Side chain choices in a minibinder against a bacterial nucleotidyltransferase domain

The binder covers a patch of this bacterial nucleotidyltransferase domain-containing protein where helices meet a short strand. The patch mixes aliphatic and aromatic side chains with charged ones, and the 92-residue binder lays mainly its second and fourth helices across it.

Target sequence: MIFLNNNPPEESIDKLLSDARNDDEILAVLLYGSHARNENNAQSDVDLCLVLTPATFAQEYLSEKKLFFLTNHPFDIQIFQQLPLYIRTRLLKEGKILYCRDENTLYEVAFTHIREYADYEHIYREYLEEVSRG

Starting binder: DFEVLIKLLKENADDKDALEILGMIMFALYIVEDDNDDELKKLIEQLIELFRKLEKAKDGDDDVKEKLVEQAREIAKKIFFIKNSDRIKNIQ

Modelled complex:
């Protein structure tokens, strides 16, 4: 961390949440991270995730927004829409919502993702595989 | 539970509103998965009851069906936000 930020964690989080509230493209901020629970690798630990509005964003734009938050705040920060699908699923199941601009929109993001990821086909394919083995 | 859900999806394949509520039930079961919270269990039971009400209204008024789907959506939202809310972040 090259910035001299000695604020307590609560004040630093409040500063990030203020920046998120002022950015209409940020739908929600989720807290998760398994640094304390994960004994294997601290540098893969994700503390905060920004969920952007459901719009089409270029990857370069997403990366620029991520860099802005990384530069201005002392947290590991990820963009939801840049994460692998299995990580997005884990975030939606286990993440804690620190900020949400619009609950209806966040629900729709979560519902759509879980429905597609959970995939009726996953459950159905397991059924078909069991039948074909027998 | 999932076997029952799969059967219901097949039986209601031509009913968009029924599939919507069944999808919300699937979402809720997936989100709640390992949680034994009694409030979450009661909310899932309410979703199931709304599906049964929709079955009784299947040939009925579109306004009634729309209200049932919206009620189910509100319950599914409540489940998601209860499961994922930060109850401890409390500036008192």
């Amino acid at each position: 961390m090259i910035f001299l930020n000695n604020n307590p964690p609560e004040e630093s989080i409040d500063k990030l949440l203020s920046d998120a509230r002022n950015d209409d493209e940020i739908l929600a901020v989720l807290l998760y991270g398994s640094h304390a629970r994960n004994e294997n690798n601290a540098q893969s630990d994700v503390d905060l995730c920004l969920v952007l509005t459901p719009a089409t964003f270029a990857q370069e734009y997403l990366s620029e927004k991520k860099l802005f938050f990384l530069t201005n705040h002392p947290f590991d920060i990820q963009i939801f829409q840049q994460l692998p699908l299995y990580i997005r699923t884990r975030l939606l199941k286990e993440g804690k919502i620190l900020y949400c601009r619009d609950e209806n929109t966040l629900y729709e993001v979560a519902f759509t993702h879980i429905r597609e990821y959970a995939d009726y086909e996953h459950i159905y394919r397991e059924y078909l595989e069991e039948v074909s083995r027998g | 539970d999932f076997e029952v859900l799969i059967k219901l999806l097949k039986e209601n394949a031509d009913d968009k509103d029924a599939l919507e509520i069944l999808g919300m039930i699937m979402f809720a079961l997936y989100i709640v998965e390992d949680d034994n919270d009694d409030e979450l269990k009661k909310l899932i039971e309410q979703l199931i009851e709304l599906f049964r009400k929709l079955e009784k209204a299947k040939d009925g008024d579109d306004d009634v069906k729309e209200k049932l789907v919206e009620q189910a959506r509100e319950i599914a939202k409540k489940i998601f936000f209860i499961k994922n809310s930060d109850r401890i972040k409390n500036i008192q």

All structures and changes in binding described here are computed, and none has been checked by experiment. Each trial is compared with the parent, meaning the best design so far.

The first trial makes F27L and F80L. Binder F27 rests on target Y107, A110, F111 and I114, and binder F80 on target L92, L106 and A110. Predicted binding is greatly reduced, and the variant cannot be placed reliably. Leucine is hydrophobic too, so the size and flat shape of one or both rings probably matter.

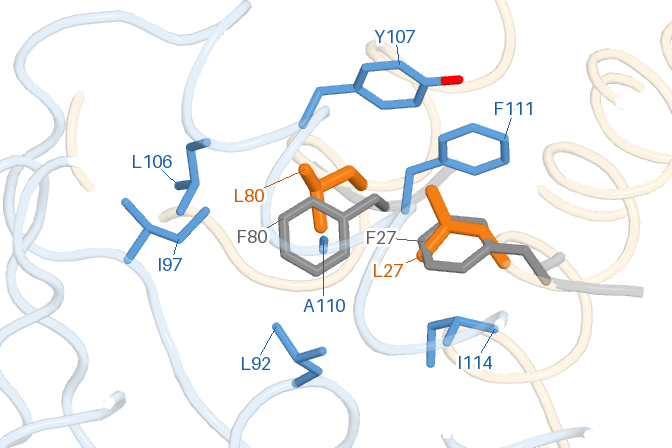
F27L and F80L near target L92, Y107, A110 and F111, with old side chains gray, new ones orange and target residues blue. In every panel, a dashed line is a polar contact in that particular model; only those that persist from model to model count as bonds in the text.

Next come K77L and F80G. Binder K77 hydrogen bonds to target N104 and lies along Y107, while F80 occupies the hydrophobic site just described. This pair ranks far worse, with no dependable pose. Leucine cannot make the hydrogen bond, and glycine removes the ring and tends to loosen a helix, so either could be responsible.

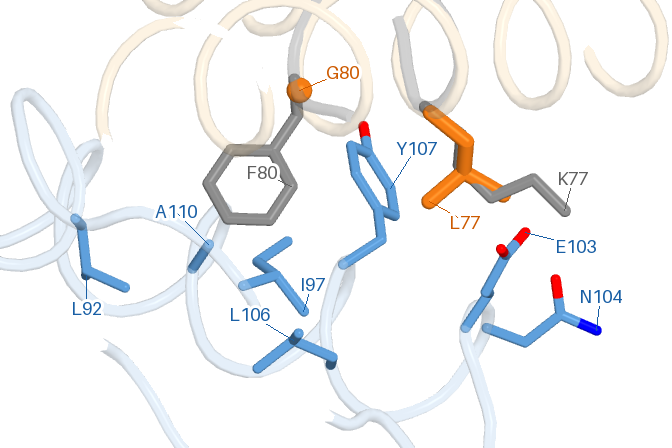
K77L and F80G laid onto the parent's pose, by target L92, N104, L106 and Y107.

Trial 3 combines Y30F, at a residue touching target K93, I114 and A118, with I91S, at one that has no steady target contact. The design is predicted to bind more tightly and becomes the parent. F30 keeps the old neighbors and adds target T89 and Y120, while S91 stays off the interface. Binder F80 also reaches target I97, and binder D86 leaves target K96. Without its hydroxyl the ring may settle more easily among nonpolar groups, though I91S could contribute.

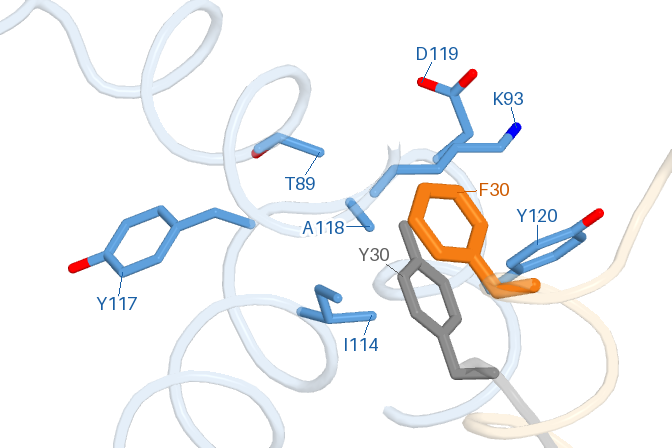
Y30F among target T89, K93, I114, A118 and Y120.

The binder then takes L19V and I31W. L19 has no regular partner on the target, whereas I31 touches target I114. The modelled interaction gets much weaker. W31 meets target L92 instead and the binder shifts: F80 and F81 lose target I97, and N84 loses its hydrogen bond to the target L92 backbone. Despite some new contacts, the indole seems too bulky here, although L19V might also disturb the fold.

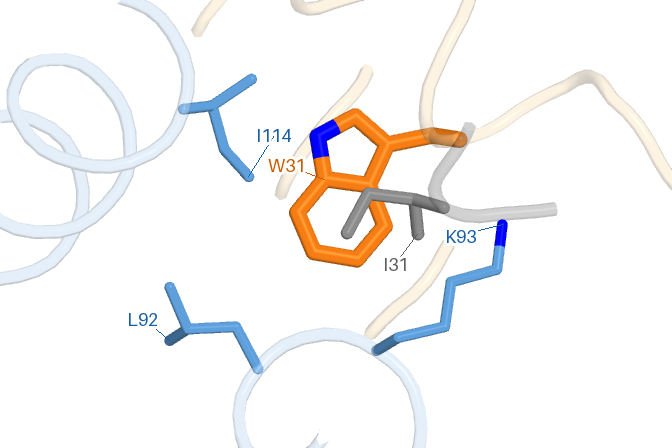
I31W beside target L92, K93 and I114.

In trial 5 the substitutions are L9W and F81D. Binder L9 touches target Y127, and binder F81 lies against target I97, C100, E103 and L106. By the model, the variant is far less likely to bind, and its position is uncertain. Aspartate would bring a negative charge to hydrophobic residues and to target E103, a plausible cause, but the tryptophan is not tested alone.

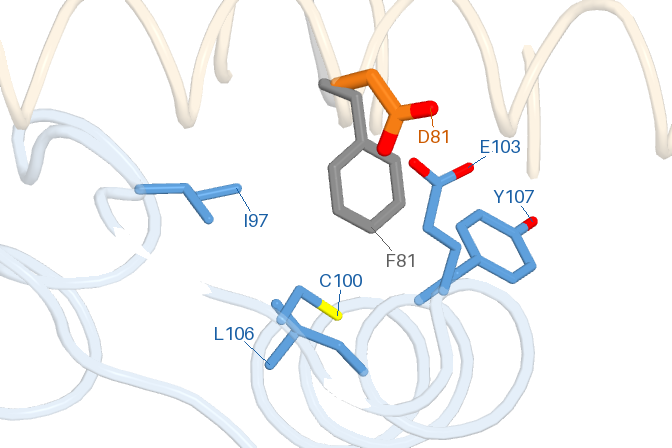
F81D laid onto the parent's pose, near target I97, C100, E103 and L106.

L19I and F27E follow, changing a binder residue without steady contacts and the ring that covers target Y107, A110, F111 and I114. The result ranks far worse and yields no trustworthy complex. Burying a carboxylate on this nonpolar helix face should be costly, which makes F27E the likelier culprit.

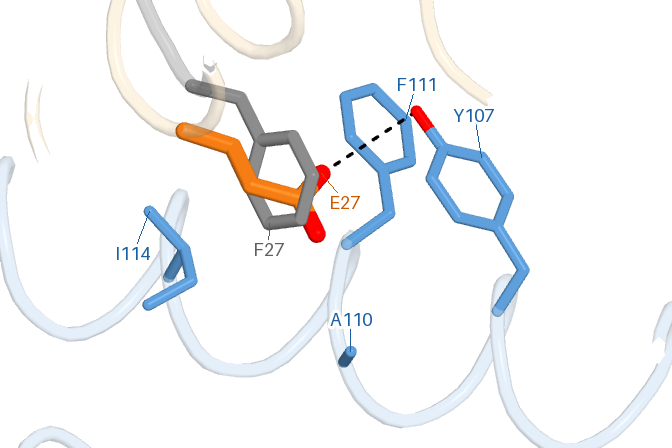
F27E facing target Y107, A110, F111 and I114.

Trial 7 pairs E3D with A76S. Binder E3 makes no lasting contact, and binder A76 sits against target Y107. Predicted binding is improved, so both substitutions are carried forward in a new parent. The pose shifts, and S76 hydrogen bonds to Y107 while still nestling against it. Serine appears small enough to fit while offering the tyrosine a polar partner. D3 remains off the interface, though its share of the gain is unknown.

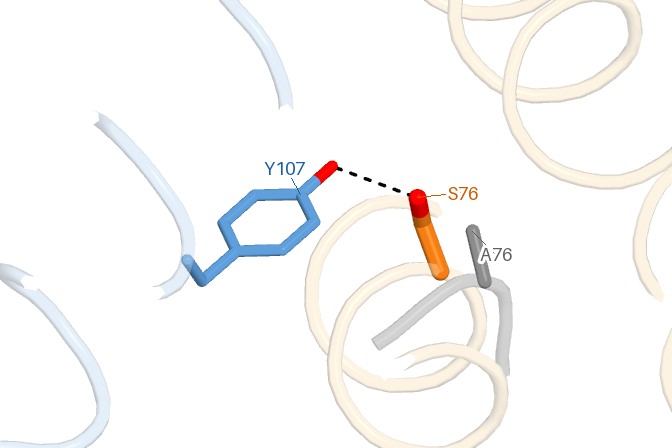
A76S next to target Y107.

The next trial tries N36P in a binder loop and E66Q in the fourth helix, both without steady target contacts. Predicted binding is essentially unchanged, and the parent stays. Neither new residue engages the target, which probably explains the tolerance.

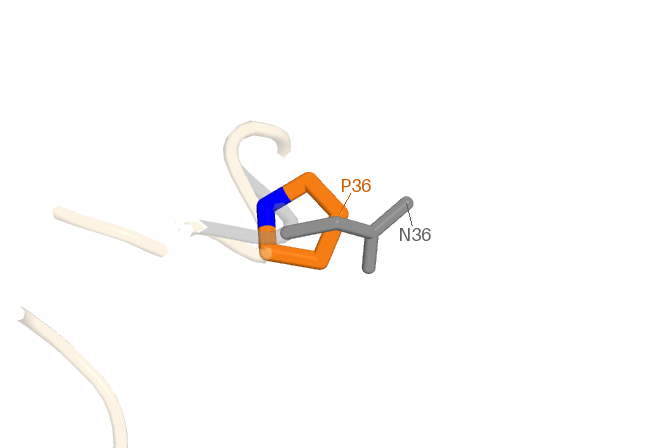
N36P with the old binder laid onto the new pose, and no target residue close enough to draw.

Trial 9 introduces L8E and G23E. Binder L8 has no steady contact, and G23 only grazes target F111. The variant ranks about the same and is not kept. E23 leans on F111 and forms a salt bridge with target R115, but the pose moves, so binder F30 loses target A118 and Y120 and binder I31 loses target I114. The gains and losses may cancel.

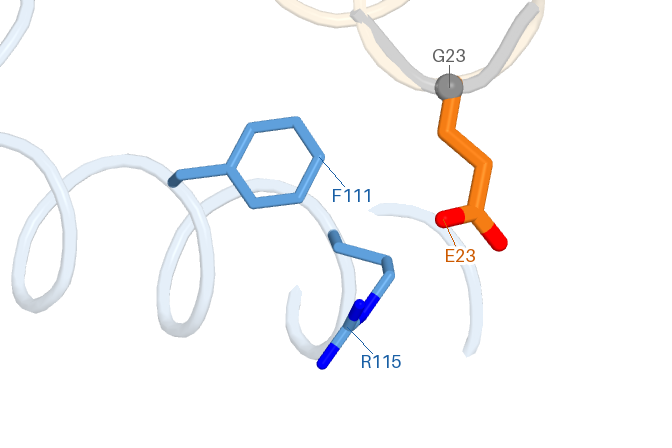
G23E with target F111 and R115.

With K83Q and N84L, the changes fall at the end of the binder's fourth helix. K83 hydrogen bonds to the backbone of target K93. N84 does so to the backbone of target L92, and also touches target I97 and pairs with it backbone to backbone. Binding is predicted to be much weaker. Q83 only brushes K93, and L84 keeps the I97 pairing but trades the L92 hydrogen bond for packing against target L92 and G95. Binder F30 slips off target Y120. Leaving target backbone groups without polar partners is a likely cost.

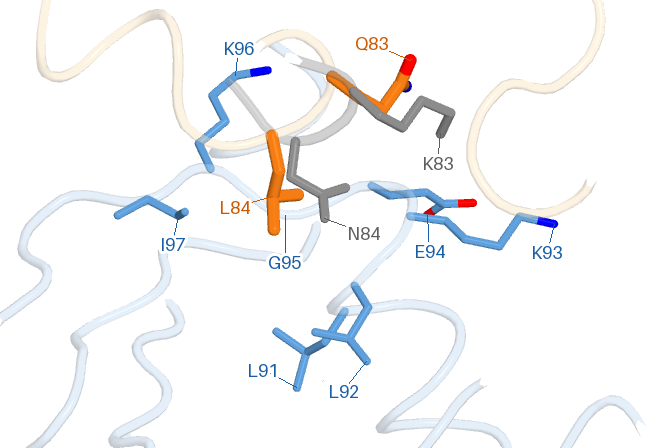
K83Q and N84L along target L92, K93, G95 and I97.

Trial 11 combines K10A, at a binder position with no steady contact, and G23E, again at the glycine skimming target F111. The design ranks far worse. E23 once more forms a salt bridge with target R115, and in the shifted pose binder F30 exchanges target Y120 for Y117. Since G23E was tolerated alongside L8E, the partner substitution may matter, but the contacts do not explain the difference.

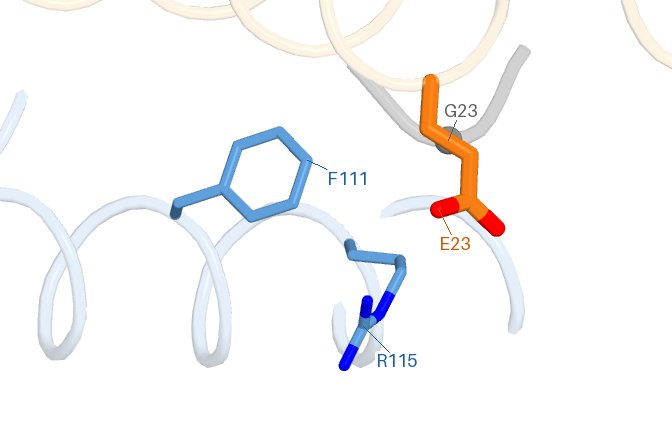
G23E beside target F111 and R115.

F80S and S85K come next. In this parent, F80 contacts target L92, I97, L106 and A110, and the binder loop residue S85 lightly touches target K96. The modelled interaction becomes far weaker, and no clear binding mode emerges. Serine would leave the hydrophobic site largely empty, and the new lysine could also repel K96.

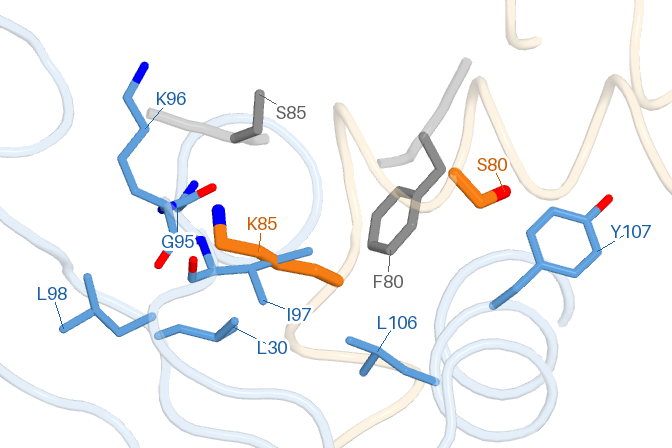
F80S and S85K laid onto the parent's pose, near target K96, I97 and L106.

Trial 13 makes S76F and F81N, replacing the serine bonded to target Y107 and the ring against target I97, C100, E103 and L106. The model finds this variant much less likely to bind and cannot settle on a placement. Phenylalanine at 76 forfeits the hydrogen bond and may crowd Y107, while asparagine at 81, though uncharged, is a poor replacement for a nonpolar ring.

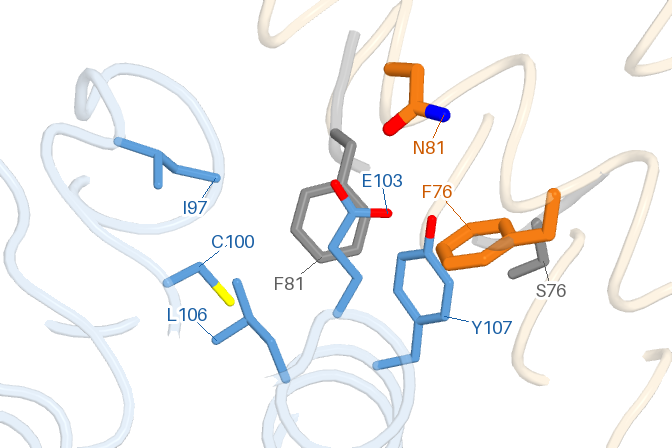
S76F and F81N by target I97, E103, L106 and Y107.

Another pair is F27W, at the ring on target Y107, A110, F111 and I114, and K89W, at a binder residue with no regular contact. Predicted binding is sharply reduced. W27 loses A110, while W89 reaches target I13 and L31. The binder moves, pulling its F30 off target A118 and Y120 and its I31 off target I114. Either tryptophan might be prying it out of position.

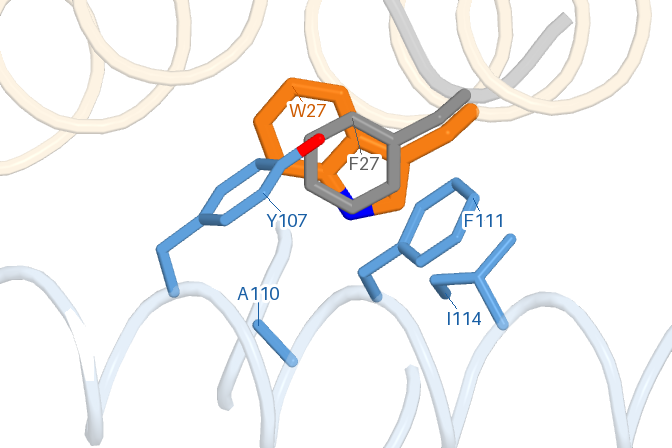
F27W against target Y107, A110, F111 and I114.

Trial 15 brings E33Y and N84Y. Binder E33 forms a salt bridge with target K93, and N84 hydrogen bonds to the backbone at target L92 and I97. This design ranks far worse. Y33 touches K93 without the charge pairing, and Y84 still bonds to L92 but loses the backbone pairing with I97. The shifted binder also gives up its F30 contact with target Y120 and its I31 contact with target I114. Added aromatic surface apparently fails to repay these losses.

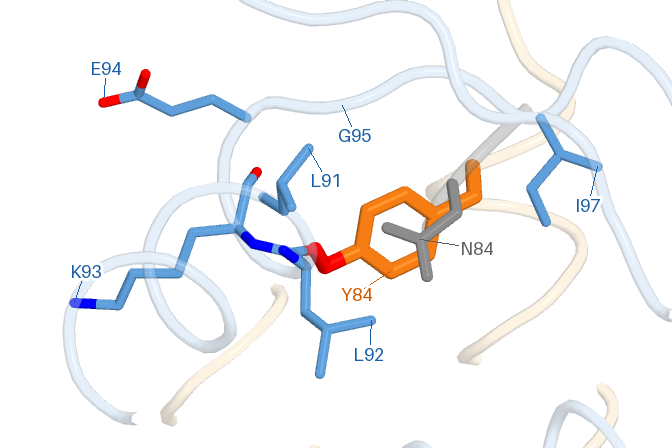
N84Y near target L92, G95 and I97.

Trial 16 tests F80M and K89F, changing the binder ring among target L92, I97, L106 and A110 and a lysine that stays clear of the interface. The variant is predicted to bind far more weakly, with no reliable pose. Flexible methionine may fill the site less well than a rigid ring, although an aromatic residue at 89 could also be harmful.

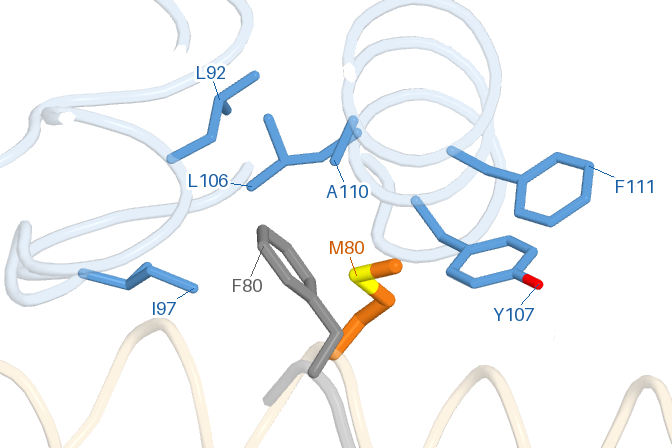
F80M laid onto the parent's pose, among target L92, I97, L106 and A110.

The best design overall is the one from trial 7, carrying E3D, Y30F, A76S and I91S. It ranks far better than the start and has a confidently predicted interface.

Final binder: DFDVLIKLLKENADDKDALEILGMIMFALFIVEDDNDDELKKLIEQLIELFRKLEKAKDGDDDVKEKLVEQAREISKKIFFIKNSDRIKNSQ

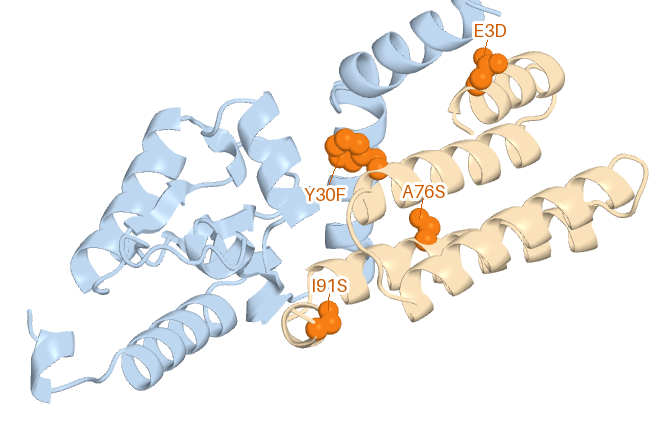
The final complex, with the target pale blue, the binder pale orange and side chains that differ from the start as orange spheres.

The predictions favor phenylalanines at binder positions 27, 30, 80 and 81, covering the target's hydrophobic surface from L92 and I97 across to F111, I114 and Y120, with a modest aliphatic residue such as I31 alongside. Around them they favor well-placed polar groups: a small hydroxyl at 76 for target Y107, K77 for target N104, E33 for target K93, and K83 and N84 for the target backbone. Because substitutions came in pairs, each individual preference is an inference. The modelled results argue against smaller, flexible or charged replacements at 27, 80 and 81, against extra bulk at 27, 31, 76 and 84, and against gaining a peripheral contact at the price of displacing the central rings.